This site posed a problem of mixed chemistry: a binder had to cover aromatic and aliphatic side chains on strands while satisfying the backbone, hydroxyls and charges of neighbouring loops. The target was an Alcaligenaceae protein containing an ABC-type transport auxiliary lipoprotein component domain, and the binder was a nanobody. All structures and binding outcomes here were computed, not measured.

Target sequence: MKMRSAFLVLTLALAGCGVGRVGTPPSVFDLGADLRPALQLPARAPIALAYTSVPALSDSGIIWRVGDSAAPKSYATYRWASSPSDLVRQRLTERLSRQGPVLGERVNGQTPQLQVQLQQFEQVFAPDGASSQGRVVLQAVLVNGHKVLGQTRIAVQAPAPTQDAAGGVAALRQATDDAADQLAQWLATALPSAG

Starting nanobody: QVQLQESGGGLVQAGGSLRLSCAGSGRIEDFNIVAWFRQAPGKEREFVSSINLIDDITVYRDSVKGRFTIARDNAANAVYLQMNSLKPEDTAVYYCAAHDFERGRMYWGQGTQVTVSS

Numbering runs sequentially along each chain, not by an antibody scheme. Every replacement was made in the nanobody and judged against the current lead, initially the starting design.

## Step 1: Positions 33 and 54

For I33→R/I54→R, predicted binding was greatly weakened. I33 in CDR1 had touched target V66 and D128, and I54 in CDR2 had rested on target W64 and K73. The variant could not be placed reliably. Long cations may have suited these partly nonpolar surroundings poorly, though neither was tested alone.

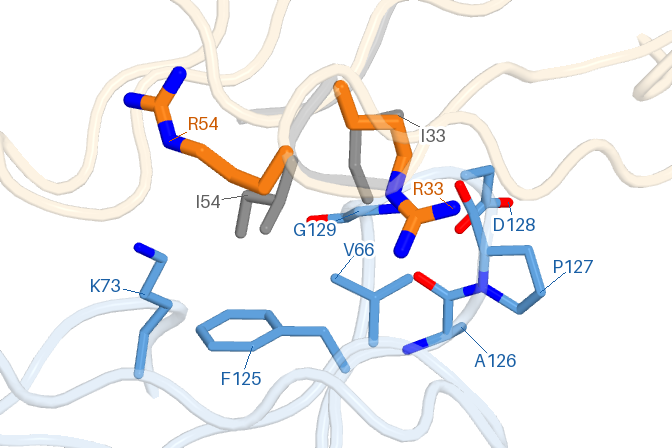
I33→R/I54→R overlaid on the earlier pose near target V66, K73 and D128, with old side chains gray, new ones orange and target residues blue. These views use one predicted model apiece and draw its polar contacts as dashes; the discussion ignores those that don't recur across predictions.

## Step 2: Position 33

The I33→L variant was predicted to bind better, and became the current lead. Leucine kept target V66 but released D128. The pose shifted: binder A35 reached target D128, F47 reached P127, and D55 met K73 while losing its hydrogen bond to S69. Moving the side chain's branch outward may have let the surfaces settle together.

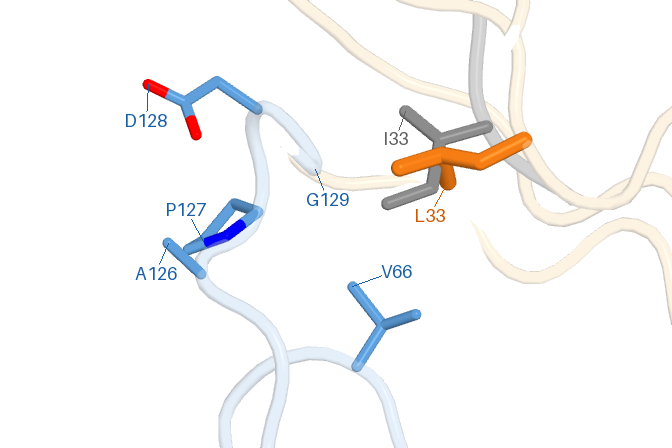
I33→L beside target V66 and the A126–G129 loop.

## Step 3: Position 102

When introduced into the lead, E102→L impaired predicted binding. This CDR3 glutamate had lain against target Y75 and A76, hydrogen-bonding to the A76 and T77 backbone and the T77 side chain. Leucine's side chain could make no such bonds, and the nanobody adopted a different pose, with L102 at target R89 and Q90. The carboxylate had probably been an anchor.

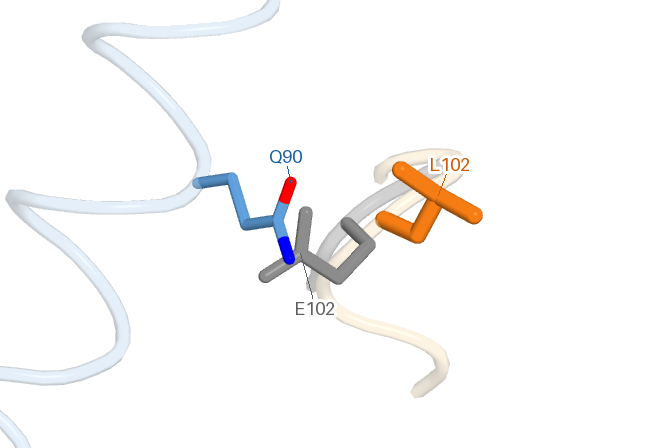
E102→L near target Q90, with the old binder overlaid on the new pose.

## Step 4: Position 99

The H99→N mutant looked like a large step backward in the prediction. H99 in CDR3 had touched target G129 and hydrogen-bonded to the backbone of D128 and G129. No dependable pose emerged with asparagine, so there were no new contacts to explain the loss.

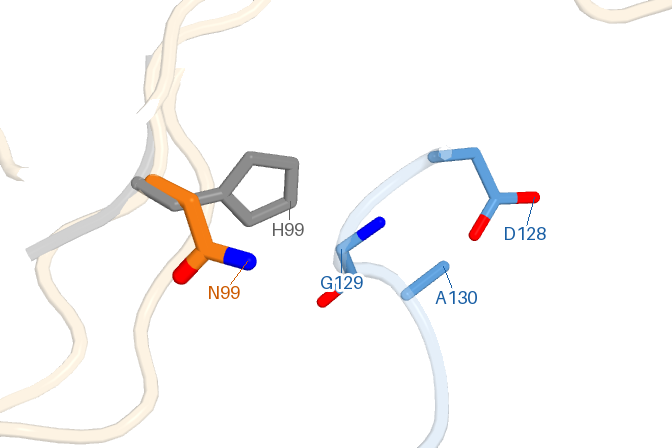
H99→N overlaid on the earlier pose beside target D128, G129 and A130.

## Step 5: Positions 57 and 106

With I57→S/M106→Q, predicted binding improved, and both were carried forward. I57 in CDR2 had only grazed target S69 and A71, and serine grazed just S69. Neither residue at CDR3 position 106 held a steady contact. Elsewhere, binder N32 met target W64, and D55 traded a K73 salt bridge for an S69 hydrogen bond and contact with A71, while A35 left D128. Shedding underused hydrophobic groups may have helped, but the credit could not be divided.

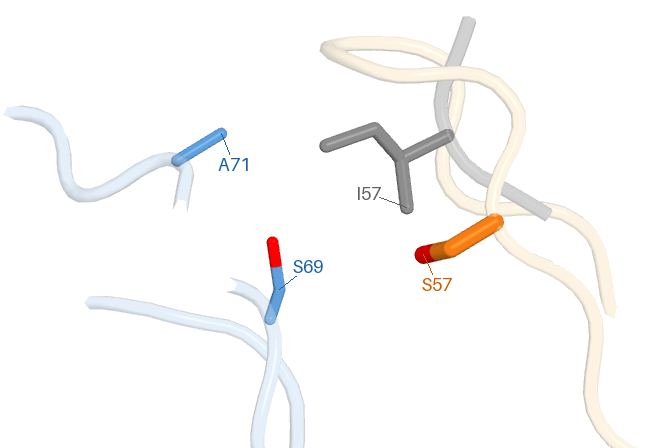
I57→S beside target S69 and A71.

## Step 6: Positions 101 and 102

F101→I/E102→F was expected to leave the nanobody far less able to bind. F101 in CDR3 had nestled against target W64, F125 and G129, next to E102's hydrogen bonds. The variant found no convincing placement. Losing the glutamate had already hurt in step 3, so the cost of removing the ring at 101 remained unknown.

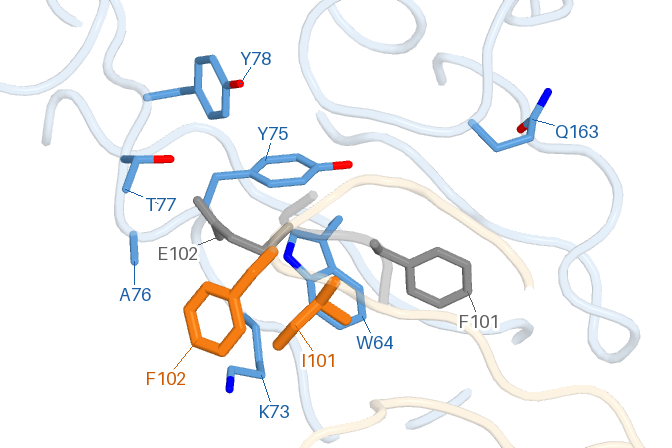
F101→I/E102→F overlaid on the earlier pose near target W64, Y75, A76 and T77.

## Step 7: Position 52

Introducing N52→H severely impaired modelled binding. N52 in CDR2 had touched target V66 and hydrogen-bonded to S69. Histidine kept only the V66 contact, and binder I54 lost target W64. The ring probably could not reproduce the small amide's bonding geometry.

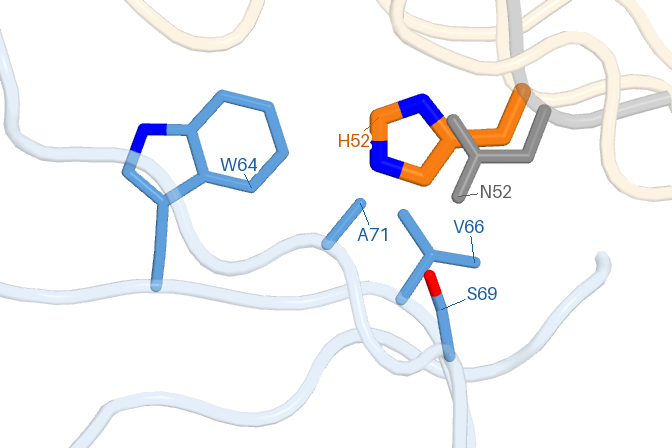
N52→H among target W64, V66, S69 and A71.

## Step 8: Positions 33 and 57

L33→V/S57→G looked like a wash in the prediction, and was not kept. Valine touched target V66 and added D128, glycine gave up serine's faint S69 contact, and binder F47 lost target P127. Both positions seemed to tolerate smaller residues, unless opposing effects cancelled.

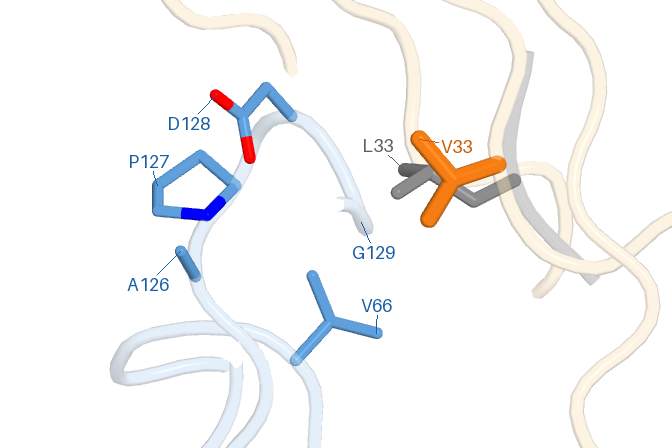
L33→V beside target V66 and D128.

## Step 9: Position 101

For F101→W, predicted binding weakened. Tryptophan kept target W64 and F125 but exchanged G129 for V66. The pose shifted: binder L33 moved from target V66 to D128 and G129, N32 lost W64, and F37 lost D128, while F47 gained A130. The larger ring apparently fitted only by displacing its neighbours.

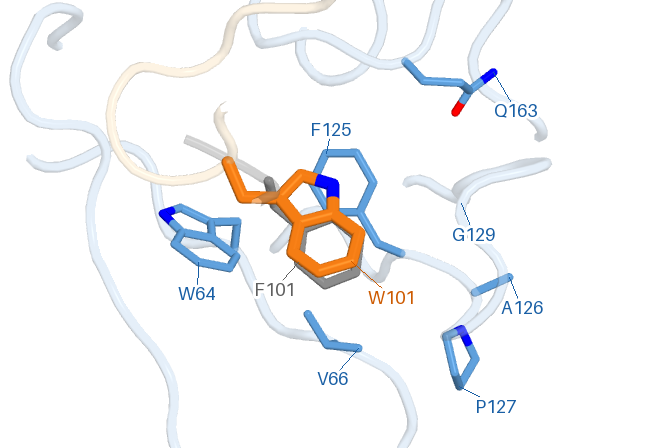
F101→W among target W64, V66, F125 and G129.

## Step 10: Position 54

The I54→V variant was predicted to bind about as well as the current lead, which stayed. Valine touched target W64 and K73 just as isoleucine had, suggesting that the extra carbon contributed little.

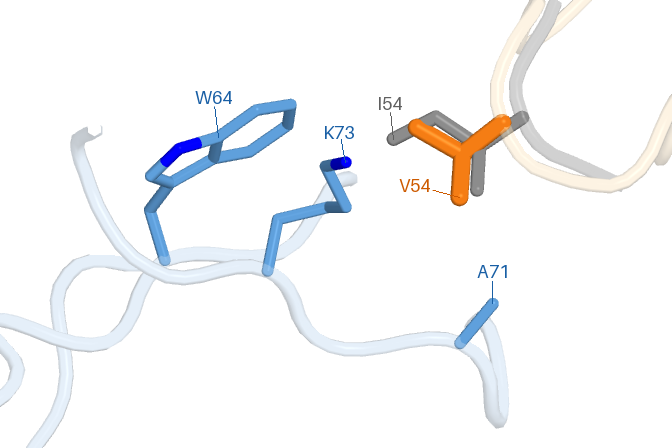
I54→V beside target W64 and K73.

## Step 11: Position 32

When introduced into CDR1, N32→Y had little effect on computed binding, and was set aside. Tyrosine kept target W64 and added K73. Binder H99 switched its backbone hydrogen bond from target D128 to Q163, Q106 bonded to the D128 backbone, and F101 gained V66, but H99 and F101 both lost G129. Gains and losses may have balanced.

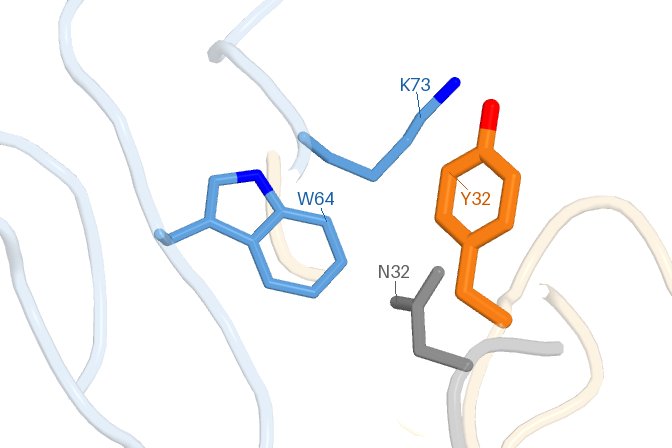
N32→Y beside target W64 and K73.

## Step 12: Position 99

On the current lead, H99→N looked like an improvement in predicted binding, and was kept. Histidine had hydrogen-bonded to the target D128 backbone; asparagine bonded to the G129 backbone, still resting against that glycine. Binder Q106 took up the D128 backbone, F101 gained target V66, and E102 added packing against T77.

The same replacement had fared very badly in step 4, before S57 and Q106 were present. Perhaps glutamine supplied a bond that methionine could not, though its role was never isolated.

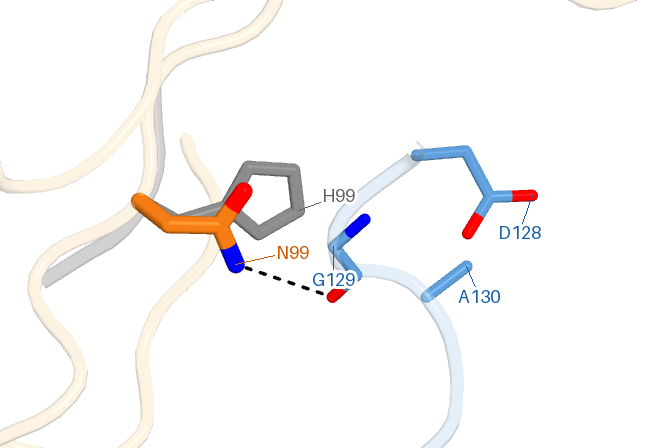
H99→N beside target D128, G129 and A130.

## Step 13: Positions 99 and 106

With N99→K/Q106→N, predicted binding fell. Lysine still touched target G129 but made no hydrogen bond, and the shorter amide at 106 no longer held the D128 backbone. Binder F101 lost target V66, and E102 lost its T77 packing. Giving up both backbone bonds probably loosened CDR3, though either replacement could have been responsible.

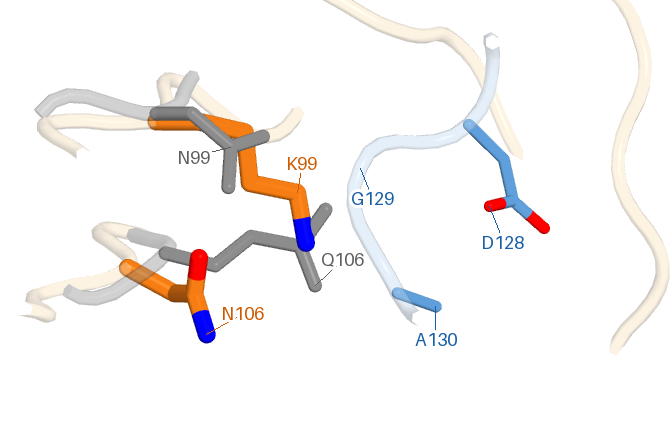
N99→K/Q106→N beside target D128, G129 and A130.

## Step 14: Position 52

N52→D was expected to leave the nanobody less able to bind. Aspartate formed a salt bridge with target K73 in place of the S69 hydrogen bond. Binder D55 also lost its S69 bond, and F101 lost target V66. As with histidine, leaving S69 seemed costly, and the new charge pair evidently did not compensate.

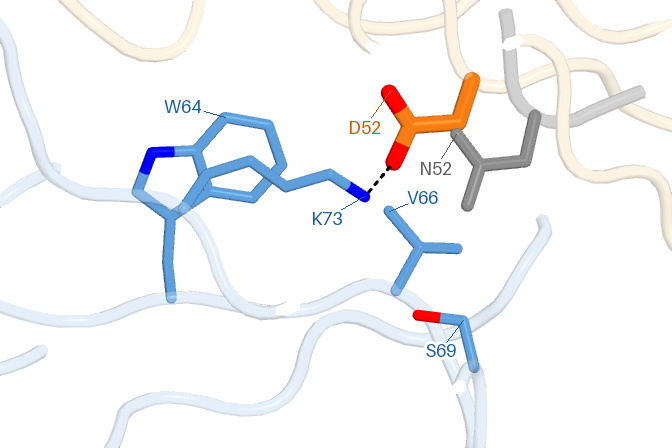
N52→D near target S69 and K73.

## Step 15: Positions 33 and 55

Introducing L33→F/D55→S sharply impaired predicted binding. L33 had lightly brushed target V66 and the A126–G129 loop, while D55 in CDR2 had hydrogen-bonded to target S69 and touched A71. No trustworthy pose resulted. Crowding by the ring, loss of the carboxylate, or both could have been the cause.

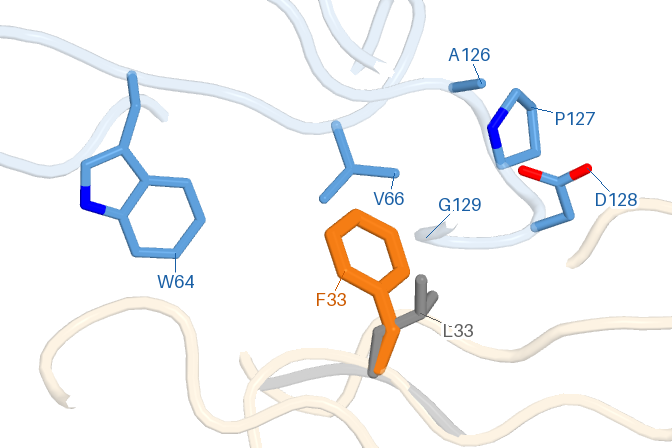
L33→F overlaid on the earlier pose near target V66 and the A126–G129 loop.

## What the target wanted

The best design was the lead from step 12, carrying I33→L/I57→S/H99→N/M106→Q. It was predicted to bind far better than the start, with a confidently modelled interface.

Final nanobody: QVQLQESGGGLVQAGGSLRLSCAGSGRIEDFNLVAWFRQAPGKEREFVSSINLIDDSTVYRDSVKGRFTIARDNAANAVYLQMNSLKPEDTAVYYCAANDFERGRQYWGQGTQVTVSS

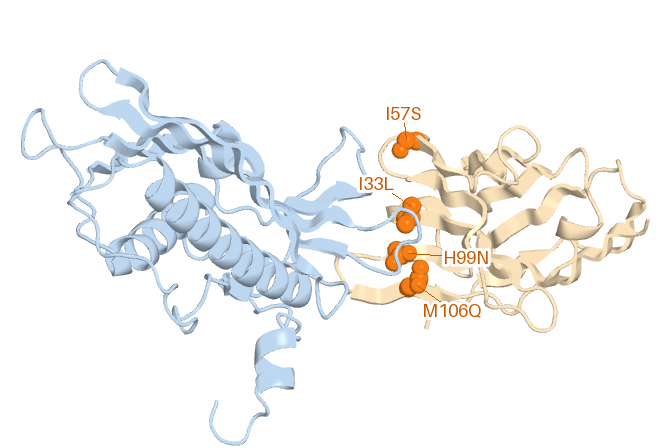
The final complex, with the target pale blue, the nanobody pale orange and side chains differing from the start as orange spheres.

The predictions favored moderate hydrophobic bulk: phenylalanine at binder position 101 against target W64, V66, F125 and G129, isoleucine or valine at 54 against W64 and K73, and a modest aliphatic residue at 33. Positions 32 and 57 looked permissive.

They also favored well-placed polar groups: binder E102 at target A76 and T77, N52 and D55 at S69, and N99 with Q106 along the D128–G129 backbone. Binder F37, F47, S50 and V59 held target P127 and D128, but were never varied.

The predictions argued against a hydrophobic residue at 102, tryptophan at 101, histidine or aspartate at 52, and arginines at 33 and 54 together. Asparagine at 99 was favored only once S57 and Q106 were in place.